# Minibinder design against a Spirosoma AdoMet activation domain protein

The target was an AdoMet activation domain-containing protein from Spirosoma, possibly a single domain of it. Its site combined aromatic side chains on helices with acidic residues on helices and loops. Everything said here about binding, structures and outcomes alike, came from computational prediction rather than measurement.

Target sequence: MIDWPAFSPFPSRFVGVSTFDAADTDRVRTYLNWSELFRQWEIPVPFPDALDSPDWCTTARSLLADANALLDDWIARGLLRPEVTFGVWQAWAEGDQVVVQPPGGGAVRLTFPRLPVADGSSYCLADLIKPAALLTTGESDYIGGYAVRLDQRIGAAIQTWAAAEDDYRVFLATDLCALYRSAVADYLHYRLRRFIWAYCDDDDLSNTDIIEGIHQGIRVSIGDYACPGPVERFGLSALLGLTPDIGIVNDPANPLSADSGFFFAHPRARHFPPQSVANPPIVNA

Starting 63-residue minibinder: MEIFSPLFVIFVRRVLRYFAKGKFALGENTFERDLKKKGVSYFVRLTQDGDDATIFIRELERR

The binder's first helix lay against target Trp41, Tyr168 and Phe171, while its first strand ran beside target Glu165 and Asp167. Each trial modified the baseline, meaning the best design so far, and was compared with it.

## Trial 1: R14M+K36H

R14M+K36H was predicted to be neutral and was not kept. Binder Met14 still touched target Trp41 but gave up arginine's salt bridge to Asp175 and hydrogen bond to the Gln40 backbone. On the strand, binder His36 lost the salt bridge to target Glu165 while preserving the hydrogen bonds to Asp167. New packing, including binder Phe11 against target Phe171, may have offset the losses.

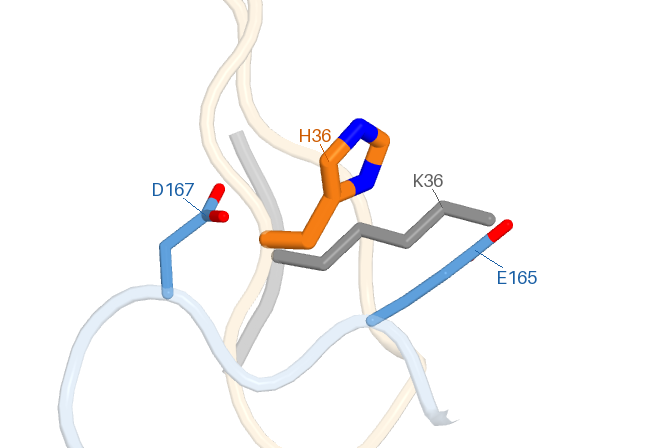
K36H beside target Glu165 and Asp167, with the old side chain gray, the new one orange and target residues blue. Only one of the repeated predictions is pictured each time, with dashes for its possible hydrogen bonds; some don't hold up in repeat predictions, and the text doesn't count them.

## Trial 2: F11H+K38N

With F11H+K38N, the design was predicted to bind worse. Binder Phe11 had nestled among target Trp41, Asp167 and Tyr168, whereas binder loop residue Lys38 only grazed target Asp166. The variant could not be placed reliably. A more polar histidine may have suited the aromatic patch poorly, though the changes were not separated.

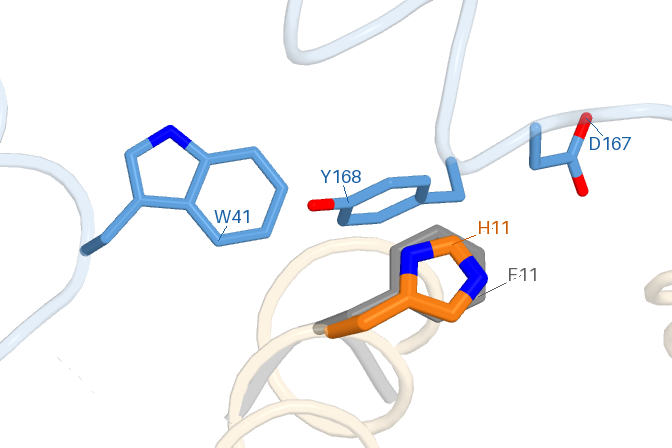
F11H with target Trp41, Asp167 and Tyr168.

## Trial 3: L7M+F11L

L7M+F11L was expected to give a weaker binder. On the binder helix, Leu7 had contacted target Trp41, Thr59, Ser62, Leu63 and Tyr168, sharing both aromatics with Phe11. No dependable pose emerged. Since both replacements were hydrophobic, shape probably mattered as well as greasiness.

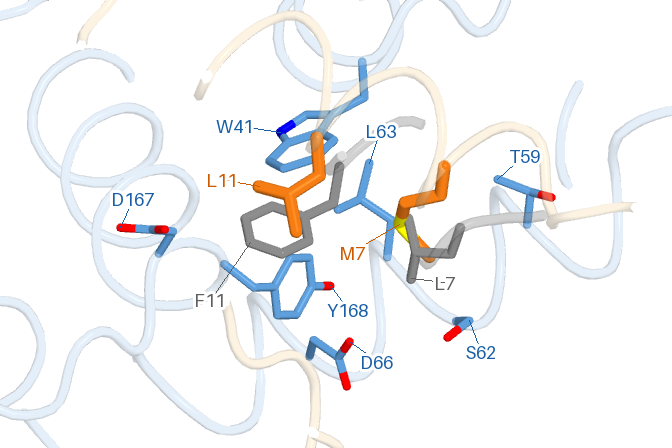
L7M+F11L amid target Trp41, Thr59, Leu63 and Tyr168.

## Trial 4: L7K+R14A

The pair L7K+R14A was predicted to be strongly deleterious. The binding geometry was uncertain, but lysine would bring a charge into the largely nonpolar surroundings of binder Leu7. Alanine, in turn, could not reproduce the salt bridge from binder Arg14 to target Asp175.

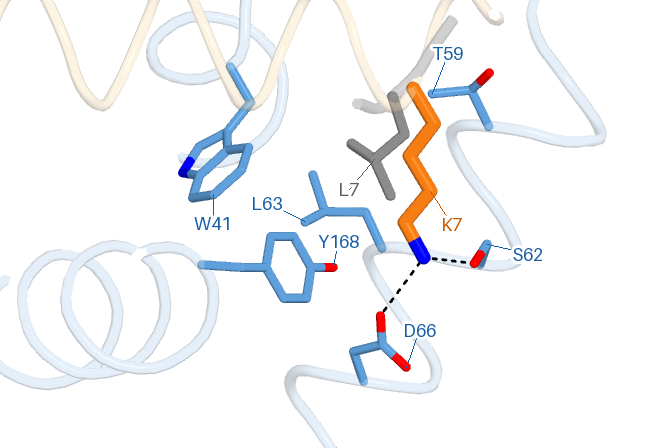
L7K near target Trp41, Leu63, Asp66 and Tyr168.

## Trial 5: L35S+K36R

L35S+K36R yielded a design predicted to bind far worse. In the binder strand, Leu35 had only brushed target Asp167, while Lys36 formed a salt bridge with target Glu165 and backbone hydrogen bonds with Asp167. Arginine preserved the charge, and without a trustworthy pose the contacts did not explain the drop.

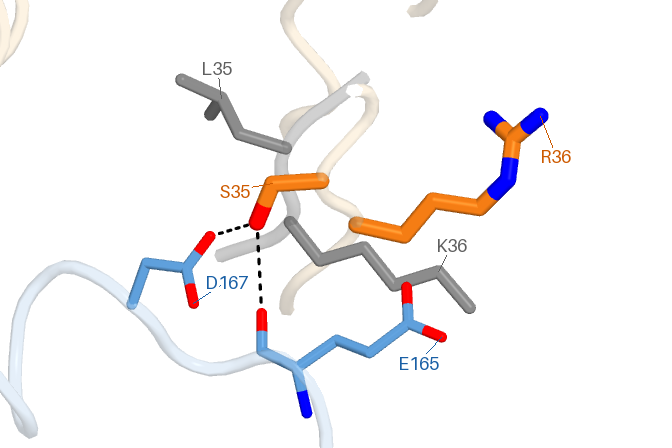
L35S+K36R alongside target Glu165 and Asp167.

## Trial 6: L35V+K37F

L35V+K37F was expected to make a much stronger binder and became the baseline. Binder Phe37 rested against target Tyr168 as lysine had, plausibly offering that ring a broader nonpolar partner. Binder Val35 made only glancing contact with target Glu165 and Asp167. Elsewhere, binder Arg14 gained packing against target Phe171 and lost its hydrogen bond to Gln40. Neither change was tested alone.

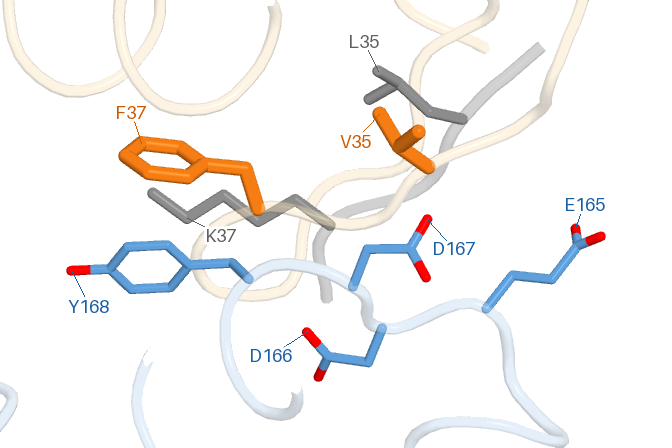
L35V+K37F with target Glu165, Asp166, Asp167 and Tyr168.

## Trial 7: L7Y+F11L

The L7Y+F11L variant was predicted to bind much worse than the new baseline. Binder Tyr7 retained target Thr59, Ser62 and Leu63 but lost Trp41. Binder Leu11 reached the same residues as phenylalanine with a smaller side chain. Both changes may have loosened the fit around target Trp41.

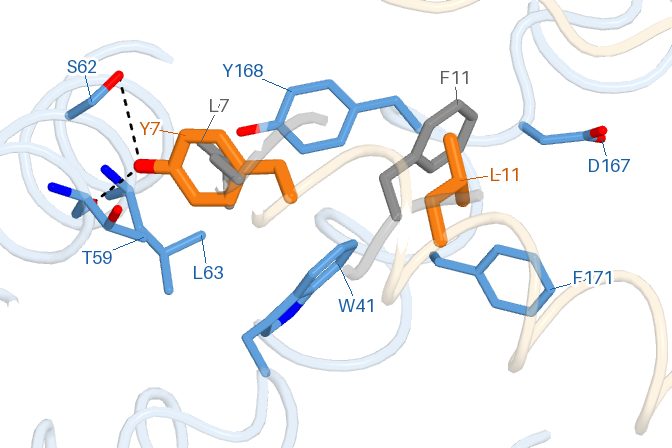
L7Y+F11L among target Trp41, Thr59, Leu63 and Tyr168.

## Trial 8: F19L+F37K

F19L+F37K was predicted to be highly deleterious. Binder helix residue Phe19 had touched target Asp167 and Phe171, whereas leucine made no lasting contact. The restored binder Lys37 still met target Tyr168, but hydrogen bonds from binder Lys36 to target Glu165 and binder Lys38 to target Ser62 disappeared. The result suggested that one or both phenyl rings mattered.

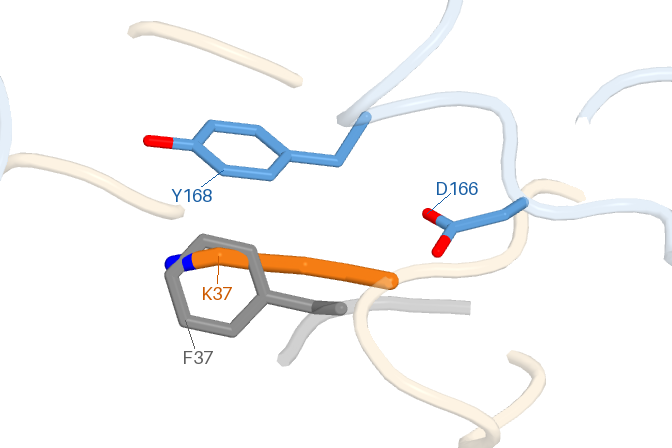
F37K next to target Asp166 and Tyr168.

## Trial 9: R13F+R33I

A weaker binder was expected from R13F+R33I. Binder Phe13, on the helix, replaced a salt bridge to target Glu42 with simple packing. On the strand, binder Ile33 lost arginine's bridge to target Asp167. Helix contacts also rearranged, with binder Leu7 leaving target Trp41 and Thr59. Removing positive charges beside an acidic surface was a plausible cause.

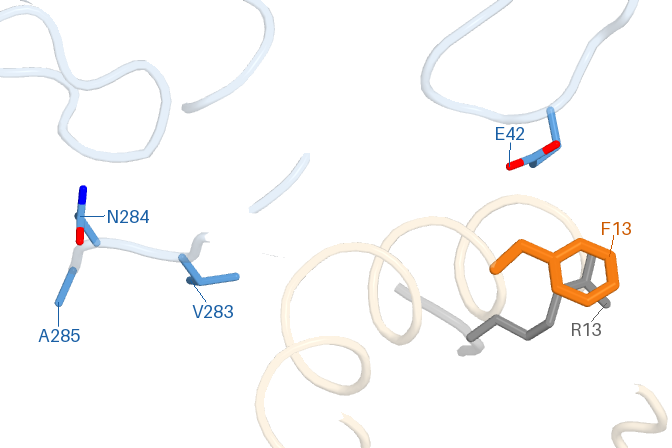
R13F with target Glu42, Val283, Asn284 and Ala285.

## Trial 10: L7Y+L46I

With L7Y+L46I, the design was predicted to bind far worse. Binder Tyr7 kept leucine's partners and added packing and a hydrogen bond to target Tyr168. Binder position 46, in the second strand, had no stable target contact before or after. The contacts did not account for the loss; crowding by tyrosine or a disturbed binder fold were possibilities.

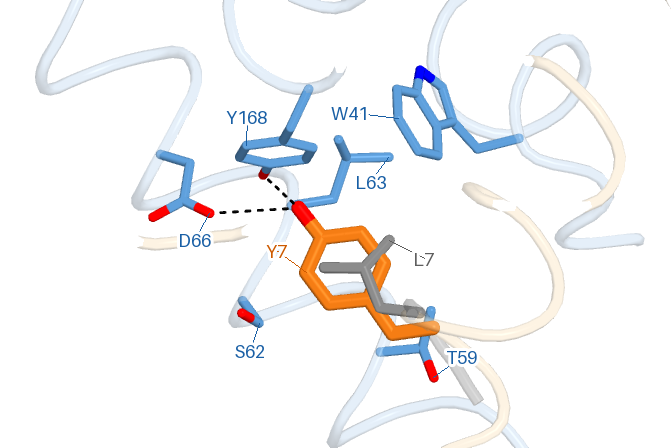
L7Y amid target Trp41, Ser62, Leu63 and Tyr168.

## Trial 11: L7V+F11R

L7V+F11R was expected to produce a much weaker binder. Binder Leu7 and Phe11 had both leaned on target Trp41, and their replacements could not be positioned with confidence. Valine may have been too short, and arginine too polar, for this patch.

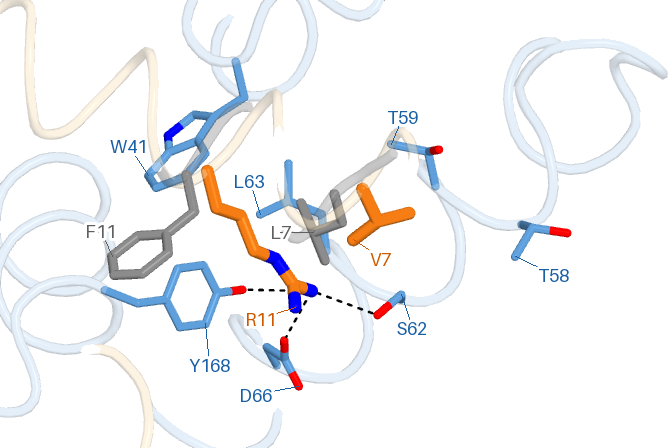
L7V+F11R near target Trp41, Thr59, Leu63 and Tyr168.

## Trial 12: I10V+K38R

Together, I10V+K38R were predicted to be strongly deleterious. On the helix, binder Val10 kept target Trp41 but exchanged Glu42 for Thr59. Binder Arg38 retained lysine's salt bridge to target Asp66, without its hydrogen bond to Ser62 or packing against Tyr168. The binder also shifted, separating its Leu7 from target Trp41 and Thr59 and its Arg33 from target Asp167. That movement may have amplified two conservative changes.

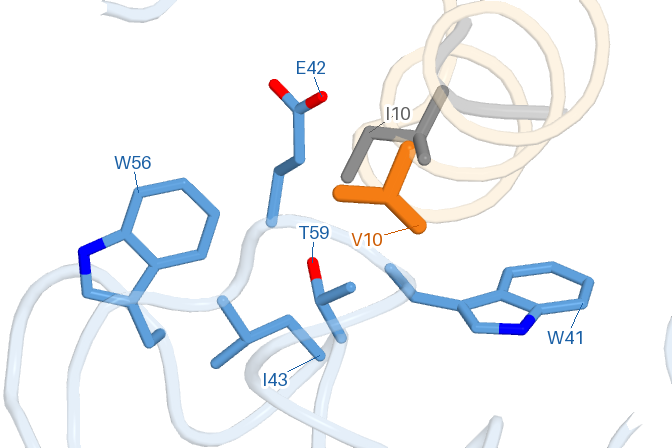
I10V beside target Trp41, Glu42 and Thr59.

## Trial 13: P6K+F19L

The P6K+F19L design was predicted to bind worse. Binder Pro6, early in the helix, had scarcely reached target Thr59, while lysine hydrogen-bonded to the target's Asp55 backbone and lay against Trp56. Binder Leu19 again lost target Asp167 and Phe171, which apparently outweighed any gain.

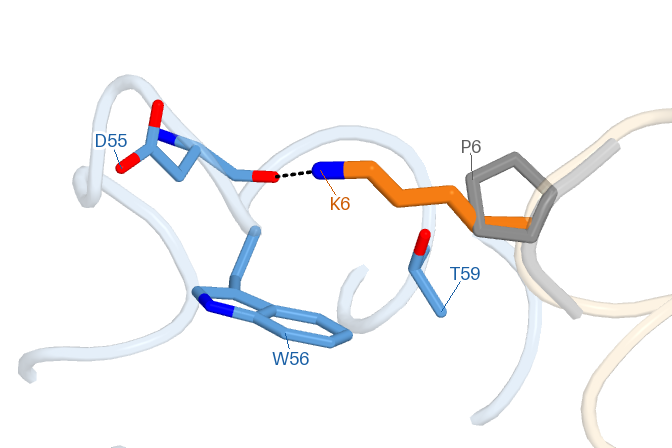
P6K with target Asp55, Trp56 and Thr59.

## Trial 14: P6R+E32S

P6R+E32S was predicted to be beneficial and was carried into the baseline. Unlike proline, binder Arg6 could donate a hydrogen bond to the target's Asp55 backbone, and its long side chain reached Trp56. Binder strand position 32 made no persistent contact either way, although removing a negative charge might have helped near an acidic site. Either change could have contributed.

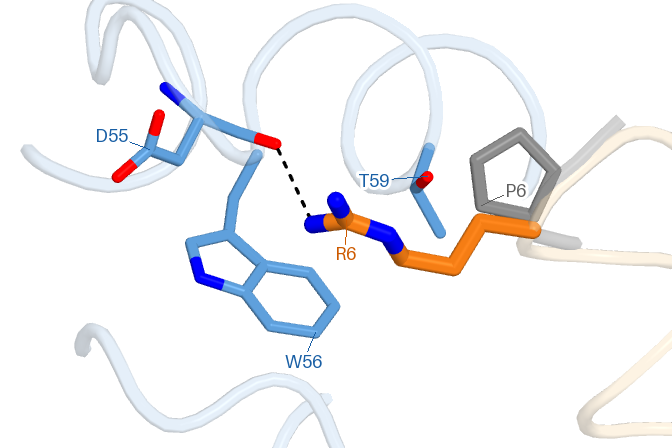
P6R with target Asp55, Trp56 and Thr59.

## Trial 15: D34A+K38R

D34A+K38R was predicted to be neutral, leaving the baseline in place. On the strand, binder Ala34 removed a like charge near target Glu165 but offered little contact. Binder Arg38 preserved lysine's interactions with target Ser62 and Asp66. This hinted that I10V drove the loss in trial 12, although the baselines and accompanying changes differed.

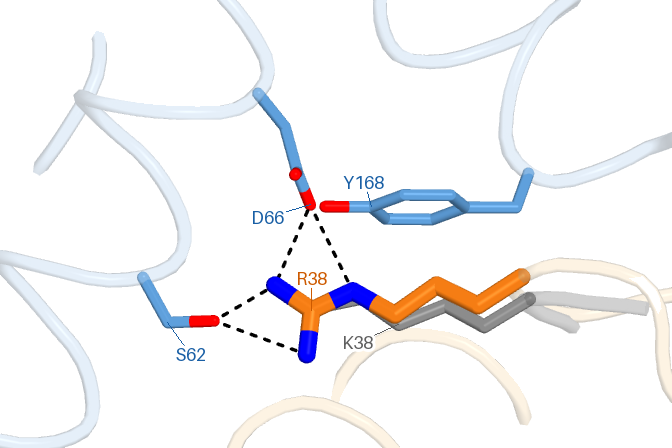
K38R near target Ser62, Asp66 and Tyr168.

## Final design: P6R+E32S+L35V+K37F

The best design came from trial 14 and included the changes from trial 6. It was predicted to bind far better than the start, with a confidently modelled interface.

Final sequence: MEIFSRLFVIFVRRVLRYFAKGKFALGENTFSRDVKFKGVSYFVRLTQDGDDATIFIRELERR

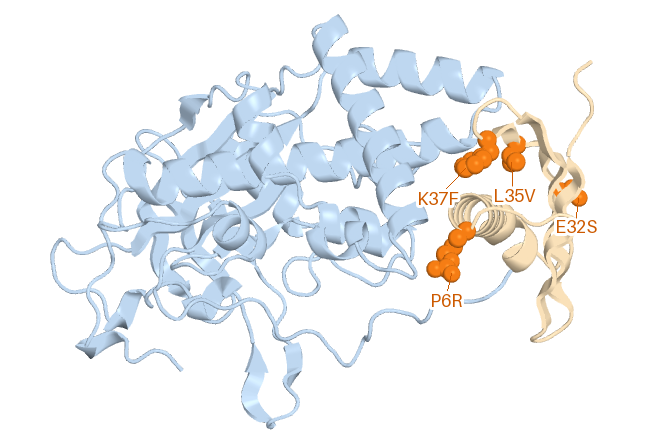
The final complex, with the target pale blue, the binder pale orange and side chains differing from the start as orange spheres.

## What the target wants from a binder

The predictions favored a hydrophobic helix face, with binder Leu7, Ile10 and Phe11 around target Trp41, and binder Val15, Tyr18 and Phe19 over target Phe171. On the binder strand they favored aromatic Phe37 against target Tyr168, introduced together with Val35.

Around this core, the preferred design used positive side chains. Binder Arg13, Arg14, Arg33 and Lys38 paired with target Glu42, Asp175, Asp167 and Asp66, respectively, and binder Arg6 reached target Asp55 and Trp56. Binder Lys36 bonded to target Glu165 through the backbone. Not every charge appeared essential, since R14M+K36H was tolerated.

The predictions argued against replacing binder Leu7 or Phe11, shrinking Ile10 or Phe19, removing Arg13 and Arg33 together, or introducing L35S+K36R. Because all changes came in pairs, preferences at individual positions remained inferences.